# Side-chain replacements in a minibinder against phosphoglycerate mutase

This site on an actinomycete phosphoglycerate mutase poses a mixed chemical problem. It consists mostly of loops, where arginines, histidines and exposed backbone groups need polar partners, while neighboring proline, methionine and tyrosine side chains offer nonpolar surface to cover. A helical binder of 65 residues has to serve both.

Target sequence: MRWLDVRRHSLTKKGAMRGRGSHLSADGIALARFIGSGVGPYERVVTSSSPRAVETAVAMGFAVDDTVEMPSGYVPGEIPRHAQWDWTEPYQQIADIIRKSRTVAAVAETHRAIWSDTVEGVTEDGSALLIGHGGAIELALVACSPDASHNTWGTPFAHCDGVRLGFTGGRFVSVEFHRAPQSHPRPN

Starting binder: MSEEVANEVAYEVSEAENKGDPSDEELLQVAKKKYREMNPGVKEEDISDEVIDEIIEIIEEVHNS

Folding the sequences together gives this model.
């Protein structure tokens, strides 16, 4: 069995037009550091190229081995923007949309391939870490687990929420949620 | 801007952020370009301060995703 841990990046600074990309807040760094103290080691650490994703892995205590381009989990007219989700059963809703939409299914498959490629790079019983984004993670998770009881998975990913997936025989076979403790937002 | 225009602008900003790690100024230009594509006849200098503020809010939302 190979293992993949996937986490949404940690809390970011408020505001835009700061220069290049989005960066973790002080609270975001503290949360990532706390989470990282209880996990690992990882043979492979992959993030998106976004500063907030790279910074999350580093704040957790892990050097980044590679970055990948990750498509948006937002699909206009088919999947709302992540901040707008109000579904009672978000993972079941995503599963239903994947079945009905060739466009969403293609986006989901792109993410599934990134997750599969990440974990295939570790040795047997080894672990990989992937840092991703809200919306994209939930879509990818459903794509990795098409036969799961999606209505039991609860809420979308909050910042620094994670899952652990077991991988064997070229496919994902288990899912375990590792939700971050709720932290108080701080003004930036 | 209309909700439909805002959704399309947000998508273009998100996709641009996922590719090559652009600056916030580059994201602003991506957003302005998409806004003008959906509002033909609007020159860049004629984009209102209200629309610019809405674009900046979209960039912040994408940064938090």
């Amino acid at each position: 069995m190979r293992w993949l841990d996937v986490r949404r990046h940690s809390l970011t600074k408020k505001g835009a037009m700061r220069g290049r990309g989005s960066h973790l807040s002080a609270d975001g760094i503290a949360l990532a550091r706390f989470i990282g103290s209880g996990v690992g080691p990882y043979e492979r650490v992959v993030t998106s190229s976004s500063p907030r994703a790279v910074e999350t892995a580093v704040a957790m205590g892990f050097a980044v081995d590679d970055t990948v381009e990750m498509p948006s989990g937002y699909v206009p007219g088919e999947i709302p923007r992540h901040a707008q989700w109000d579904w009672t059963e978000p993972y079941q809703q995503i599963a239903d949309i994947i079945r009905k939409s060739r466009t969403v299914a293609a986006v989901a498959e792109t993410h599934r391939a990134i997750w599969s490629d990440t974990v295939e790079g570790v040795t047997e019983d080894g672990s990989a870490l992937l840092i991703g984004h809200g919306g994209a993670i939930e879509l990818a998770l459903v794509a990795c687990s098409p036969d799961a009881s999606h209505n039991t998975w609860g809420t979308p990913f909050a910042h620094c929420d994670g899952v652990r997936l077991g991988f064997t025989g070229g496919r994902f076979v288990s899912v375990e949620f590792h939700r971050a403790p709720q932290s108080h937002p701080r003004p930036n | 801007m209309s909700e439909e225009v805002a959704n399309e602008v947000a998508y273009e900003v998100s996709e641009a952020e996922n590719k090559g790690d652009p600056s916030d100024e580059e994201l602003l230009q991506v957003a302005k370009k998409k806004y003008r594509e959906m509002n033909p006849g609007v020159k860049e200098e004629d984009i209102s301060d209200e629309v610019i503020d809405e674009i900046i809010e979209i960039i912040e939302e994408v940064h938090n995703s």

Every structure and binding outcome here is computed, and none is measured. Initially, binder helix 1 runs along target Met70 to Arg81, helix 2 meets target Met17, and the end of helix 3 reaches target Arg8 and His9. Each variant is built on the best design so far, called the parent sequence.

## Glu3→Tyr, Glu60→Met and Asn64→Asp

Binder Glu3 has no stable contact, while Glu60 lies against target Gly15 and hydrogen-bonds to its backbone. Binder Asn64 bonds to target Thr12 and, through its backbone, to Arg8 and His159. With these replacements in place, the modelled binder appears to underperform the parent sequence, which is retained.

Asp64 keeps those bonds and adds a salt bridge to target Lys14, but neither Tyr3 nor Met60 holds a contact. Losing the Gly15 interaction may outweigh the new charge pair, though the effects cannot be separated.

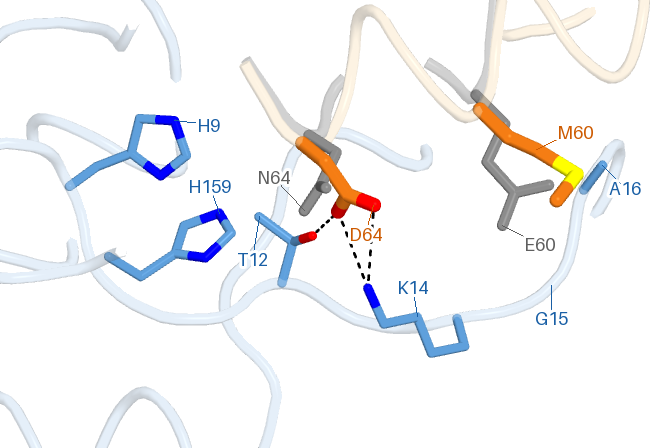
Asn64→Asp and Glu60→Met near target Thr12, Lys14 and Gly15, with old side chains gray, new ones orange and target residues blue. Throughout, dashed lines are the polar contacts of just the one model drawn; a bond that most other predictions lack is treated as absent in the text.

## Glu3→Phe and Asp21→Glu

Binder Glu3 has no steady partner; Asp21, in a loop, rests against target Arg20 and Pro51 and bonds to Arg20 through its backbone. Per the model, the pair probably impairs recognition of the target, and it is dropped.

Phe3 finds no partner. Glu21 keeps the bond and the Pro51 contact but stops packing against Arg20, and binder Asn18 loses its packing on target Met70. Thinner packing may explain the decline.

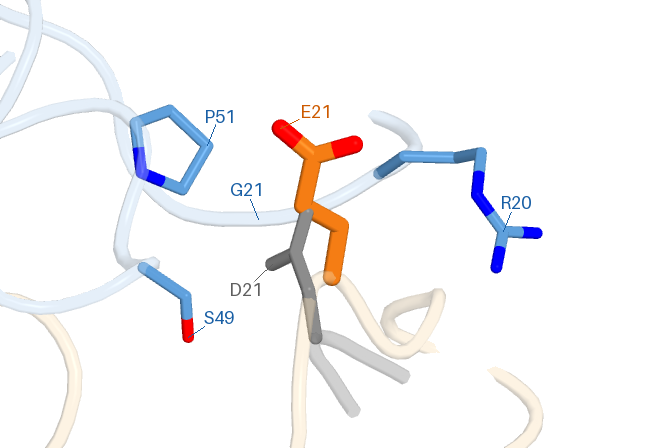
Asp21→Glu beside target Arg20 and Pro51.

## Ser65→Ile

The binder's terminal Ser65 uses its backbone to bond with target Arg8, His9 and Gly134. The predicted change in binding for Ser65→Ile is an increase, and this variant becomes the parent sequence.

Ile65 preserves those bonds and also packs against Gly134. The larger nonpolar side chain probably covers more surface while the backbone continues the polar work.

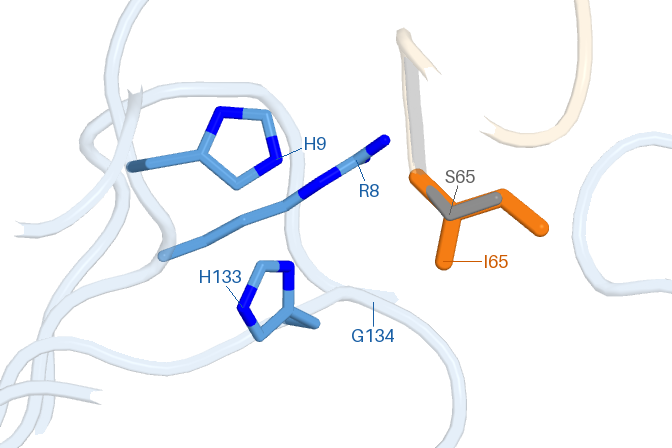
Ser65→Ile among target Arg8, His9, His133 and Gly134.

## Glu61→Ile

Binder Glu61, on helix 3, forms a salt bridge with target Arg81 and lies against Arg81 and Ala83. With the parent sequence as the baseline, isoleucine sharply lowers predicted affinity and is not kept.

Ile61 only grazes Arg81. It likely gives up a useful charge pair with little packing in return.

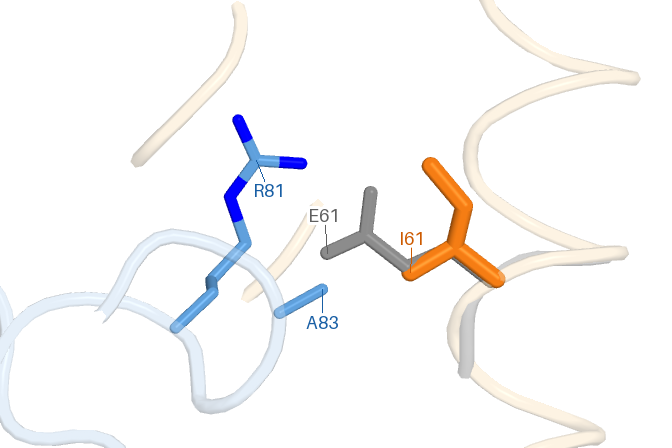
Glu61→Ile beside target Arg81 and Ala83.

## Glu8→Tyr and Asp21→Glu

Binder Glu8, on helix 1, touches target Pro76, while binder Asp21 has packing and a backbone bond with target Arg20. With both replacements in place, the binder is predicted to outbind the parent sequence, and both carry forward.

Tyr8 stays on Pro76, and Glu21 keeps only the backbone bond. Binder Glu3 gains a salt bridge to target Arg81, and binder Asn7 settles against Pro76 and Arg81. Aromatic rings pack well on proline, making Tyr8 a plausible contributor, but no variant isolates it.

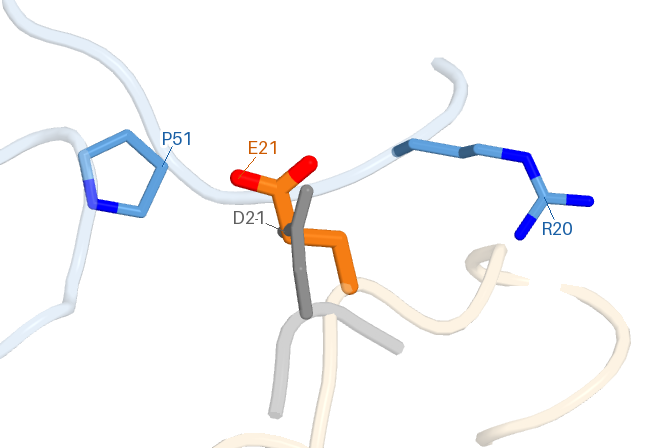
Asp21→Glu near target Arg20 and Pro51.

## Glu61→Ile in the Tyr8 background

Binder Glu61 now hydrogen-bonds to target Tyr74 as well as engaging Arg81 and Ala83. Per the model, isoleucine probably impairs recognition severely, so the parent sequence stands.

Ile61 merely brushes target Tyr74, Arg81 and Asn188, and binder Asn7 loses its packing. A hydrocarbon side chain can supply neither the salt bridge nor the hydrogen bond, which probably matters in this background.

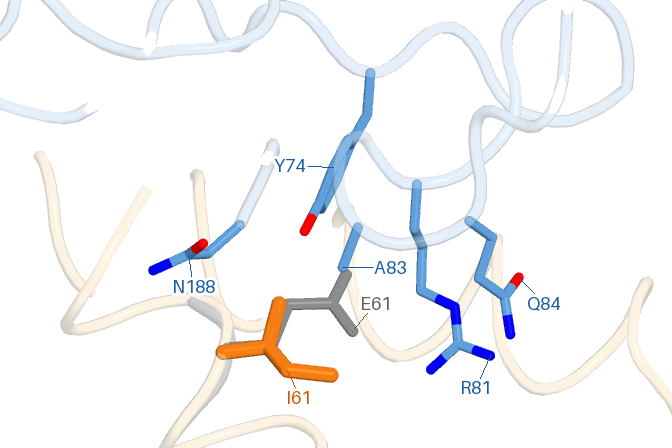
Glu61→Ile with target Tyr74, Arg81, Ala83 and Asn188.

## Lys19→Tyr and Glu61→Ile

Binder Lys19, on helix 1, has no lasting contact, whereas Glu61 engages target Tyr74, Arg81 and Ala83. The computed effect on binding is a large decrease, and neither replacement is kept.

Tyr19 meets target Glu69 and Ile61 meets target His82. These contacts apparently cannot offset the loss of Glu61's polar interactions and binder Asn7's packing.

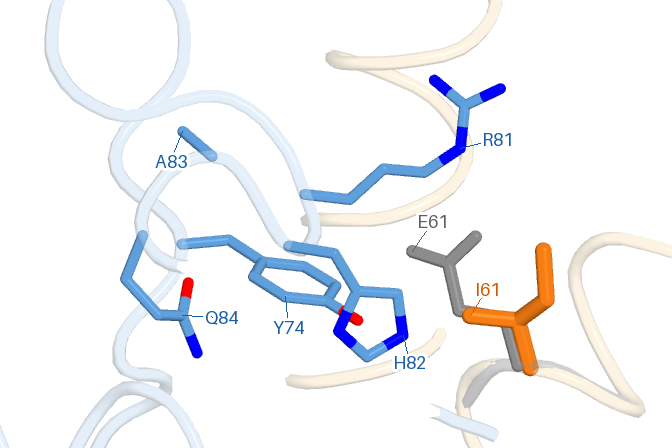
Glu61→Ile near target Tyr74, Arg81 and His82.

## Lys19→Tyr

Here the unengaged binder Lys19 is replaced alone. Relative to the parent sequence, tyrosine greatly lowers predicted affinity and is discarded.

Tyr19 makes no stable contact, while binder Asn7 loses its packing and binder Tyr11 comes off target Tyr74. An indirect effect on helix 1 is possible, but local contacts do not explain the result.

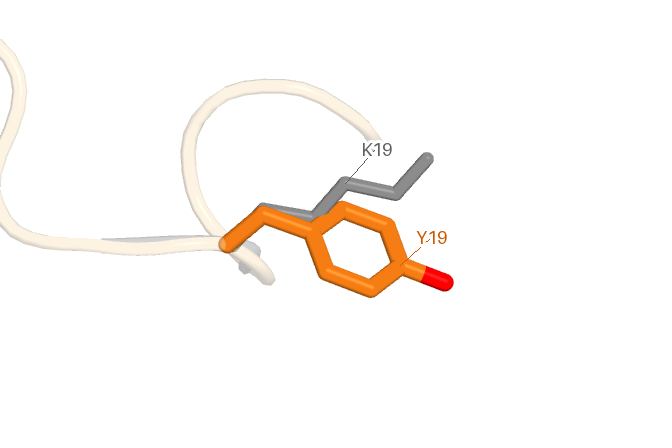
Lys19→Tyr, with the old binder laid onto the new pose and no target residue close enough to draw.

## Asn7→Asp, Lys19→Tyr and Glu61→Ile

Binder Asn7 sits against target Pro76 and Arg81 and bonds to the backbone of Ile79. Binder Lys19 is free, and Glu61 engages target Tyr74, Arg81 and Ala83. With all three replaced, the modelled binder falls far short of the parent sequence, which stays.

Asp7 trades its earlier contacts for a salt bridge to Arg81. Tyr19 reaches target Glu69, and Ile61 makes only glancing contacts. Offering Arg81 a different acid seems insufficient to rescue this combination.

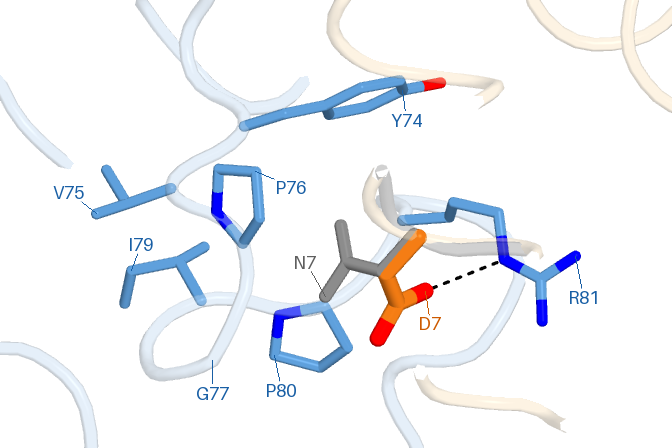
Asn7→Asp beside target Pro76, Ile79 and Arg81.

## Val62→Met

Binder Val62, on helix 3, packs against target Tyr74 and bonds through its backbone to target Arg52. The model suggests that methionine badly impairs recognition, so valine remains.

Met62 keeps the bond but loses Tyr74, as does binder Ala10, and binder Asn7's packing also goes. A compact, branched side chain probably fits here better than a long, flexible one.

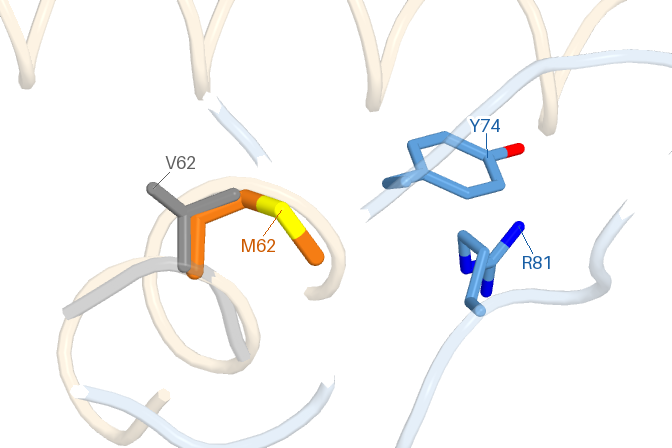
Val62→Met near target Tyr74 and Arg81.

## Glu26→Asn

Binder Glu26, on helix 2, forms a salt bridge with target Arg20. Predicted binding shows a large decrease with asparagine, which is not adopted.

Shorter and neutral, Asn26 holds no target contact. The missing charge pair is a likely cause, although binder Asn7 and Tyr11 also lose packing.

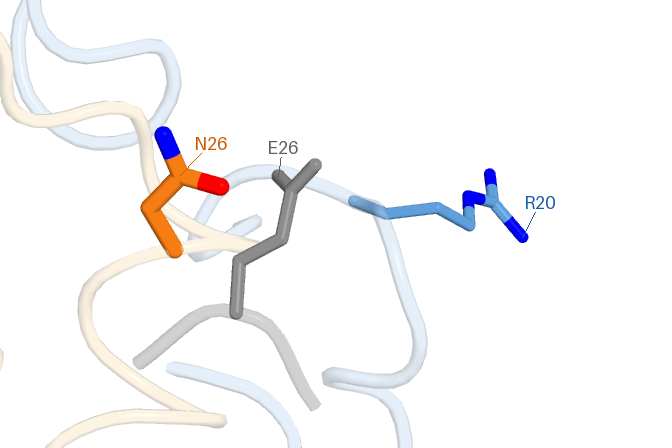
Glu26→Asn beside target Arg20.

## Leu28→Phe

Binder Leu28, also on helix 2, lightly touches target Met17. Against the parent sequence, phenylalanine lowers computed affinity steeply and is set aside.

Phe28 has no steady target contact, and binder Asn7 and Tyr11 again lose packing, though binder Glu60 gains a salt bridge to target Arg18. The ring may disturb the binder's helix arrangement; the faint Met17 contact hardly explains so large a loss.

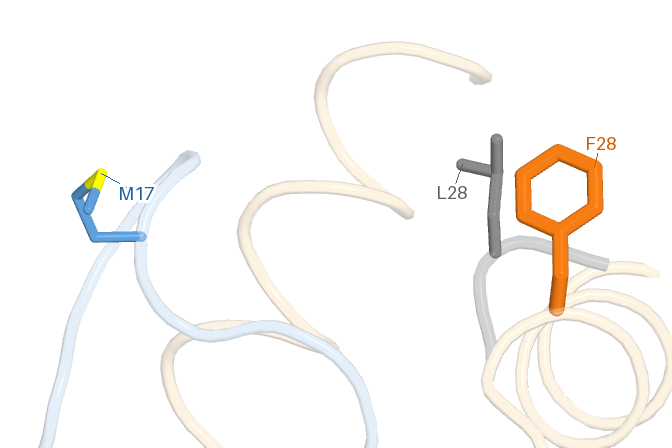
Leu28→Phe beside target Met17.

## Ala10→Phe, Glu17→Asp and Val62→Trp

Binder Ala10 lies against target Tyr74 and Arg81, binder Glu17 pairs with target Arg52, and binder Val62 contacts Tyr74 and Arg52. With these replacements, the binder is predicted to perform far below the parent sequence, and none is kept.

The variant cannot be placed reliably on the target, so its contacts are unknown. Two large rings may crowd Tyr74, and the shorter acid may struggle to reach Arg52, but both ideas are conjecture.

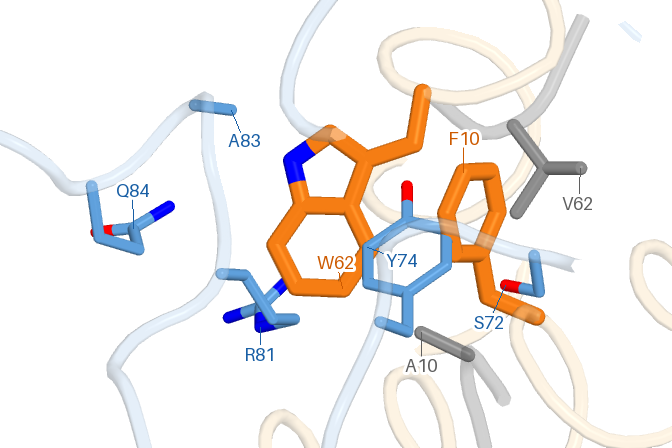
Val62→Trp and Ala10→Phe, laid onto the earlier design's pose, near target Ser72, Tyr74 and Arg81.

## Glu21→Asp, Glu61→Ile and Asn64→Ser

Binder Glu21 bonds through its backbone to target Arg20. Binder Glu61 engages target Tyr74, Arg81 and Ala83, and binder Asn64 bonds to target Arg8, Thr12 and His159. Per the model, this combination probably enhances recognition, and it becomes the parent sequence.

The restored Asp21 only skims target Pro51, and Ile61 packs against target His82. Ser64 keeps its predecessor's bonds and adds contact with target Asn188, while binder Ile65 exchanges His82 for target Trp85.

Every earlier variant containing Ile61 fares much worse in the predictions, including one that reaches His82, so context seems decisive. The smaller Ser64 may let the binder's tail settle differently, but its role cannot be separated from those of Asp21 and Ile61.

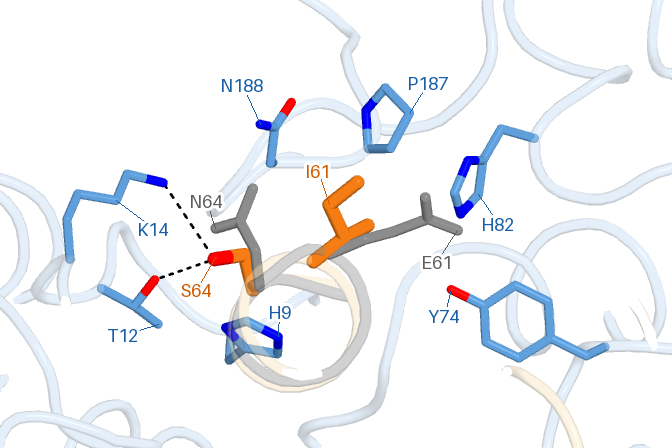
Asn64→Ser and Glu61→Ile among target Thr12, Tyr74, His82 and Asn188.

## Glu3→Lys and Tyr11→Phe

On helix 1, binder Glu3 forms a salt bridge with target Arg81, and binder Tyr11 covers target Ser72, Tyr74 and Pro76. The expected change in binding is a large decrease, and both replacements are rejected.

Lys3 has no stable partner, Phe11 loses Tyr74, and binder Asn7 loses its packing. Reversing the charge near Arg81 is a plausible cause, though removing the tyrosine hydroxyl may contribute.

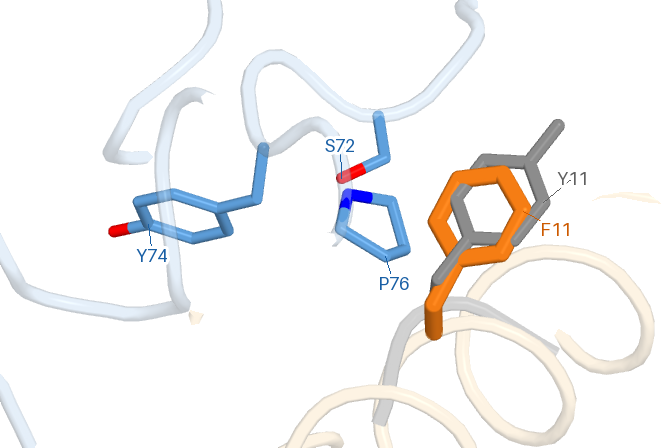
Tyr11→Phe with target Ser72, Tyr74 and Pro76.

## Asp24→Lys and His63→Gln

Binder Asp24 touches target Met17 and hydrogen-bonds to its backbone. Binder His63 rests on target Ser22 and uses its own backbone to bond with target Arg52. Compared with the parent sequence, the pair strongly lowers predicted affinity and is dropped.

Lys24 still touches Met17 but loses the bond, whereas Gln63 keeps its contacts and adds a backbone bond to Ser22. Suspicion falls on Lys24, which puts positive charge beside an already basic loop, but it is not tested alone.

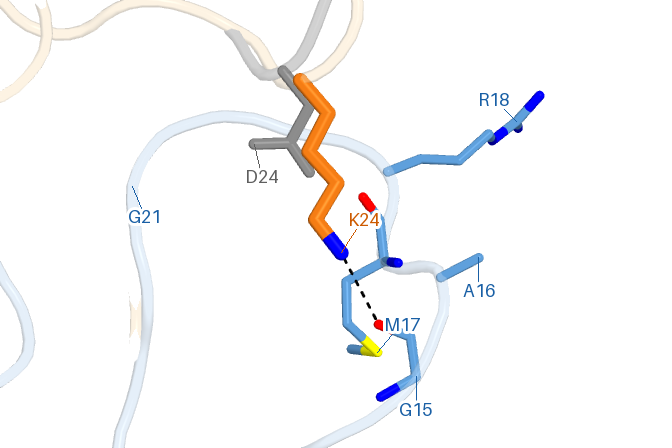
Asp24→Lys near target Ala16, Met17 and Arg18.

## Glu3→Leu

Binder Glu3, the salt-bridge partner of target Arg81, is now replaced alone. With leucine in place, the modelled binder appears to trail the parent sequence by a wide margin, so glutamate stays.

Leu3 only grazes target Gln84, and binder Asn7 loses its packing and its bond to Arg81's backbone. This supports a role for the acid in holding helix 1 against the target, perhaps especially once binder Glu61 is gone.

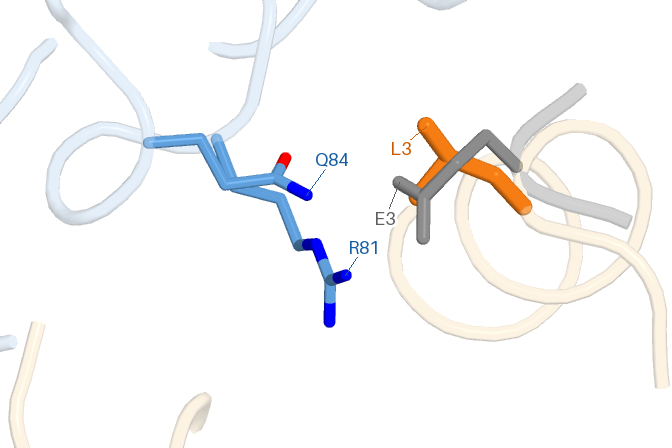
Glu3→Leu near target Arg81 and Gln84.

## Glu8→Tyr, Glu61→Ile, Asn64→Ser and Ser65→Ile together

The best design overall carries these four replacements, with position 21 back at aspartate. It is predicted to bind far better than the starting binder, and its interface is modelled with confidence.

Final binder: MSEEVANYVAYEVSEAENKGDPSDEELLQVAKKKYREMNPGVKEEDISDEVIDEIIEIIEIVHSI

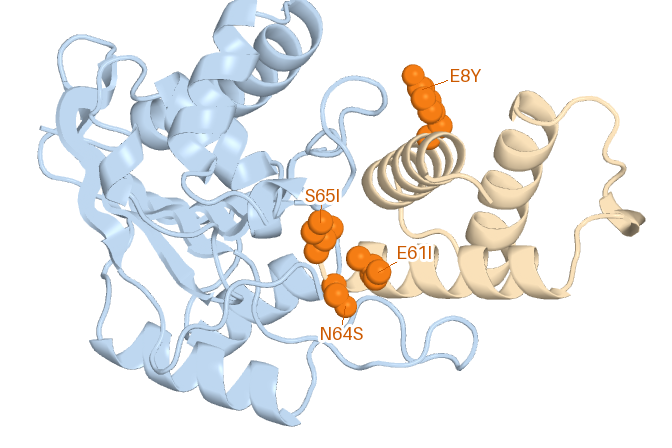
The whole final complex, with the target pale blue, the binder pale orange and side chains that differ from the start as orange spheres.

The predictions favor acids facing the target's arginines: binder Glu3 at Arg81, Glu17 at Arg52 (never varied alone) and, in the background tested, Glu26 at Arg20. Binder Asp24 and Glu60 supply hydrogen bonds to the target backbone at Met17 and Gly15. Around target Tyr74 and Pro76, the favored binder surface combines aromatic Tyr8 and Tyr11, compact Ala10 and Val62, and polar Asn7, whose packing disappears in many of the poorest variants.

At the binder's tail, the predictions favor preserving backbone bonds to target Arg8, His9, Arg52, Gly134 and His159, with a small polar residue at 64 and a branched nonpolar one at 65. Binder Ile61 is favored only alongside Asp21 and Ser64. They disfavor added bulk at binder positions 28 and 62, tyrosine at 19, and removing acids that have a target partner unless the surrounding sequence compensates.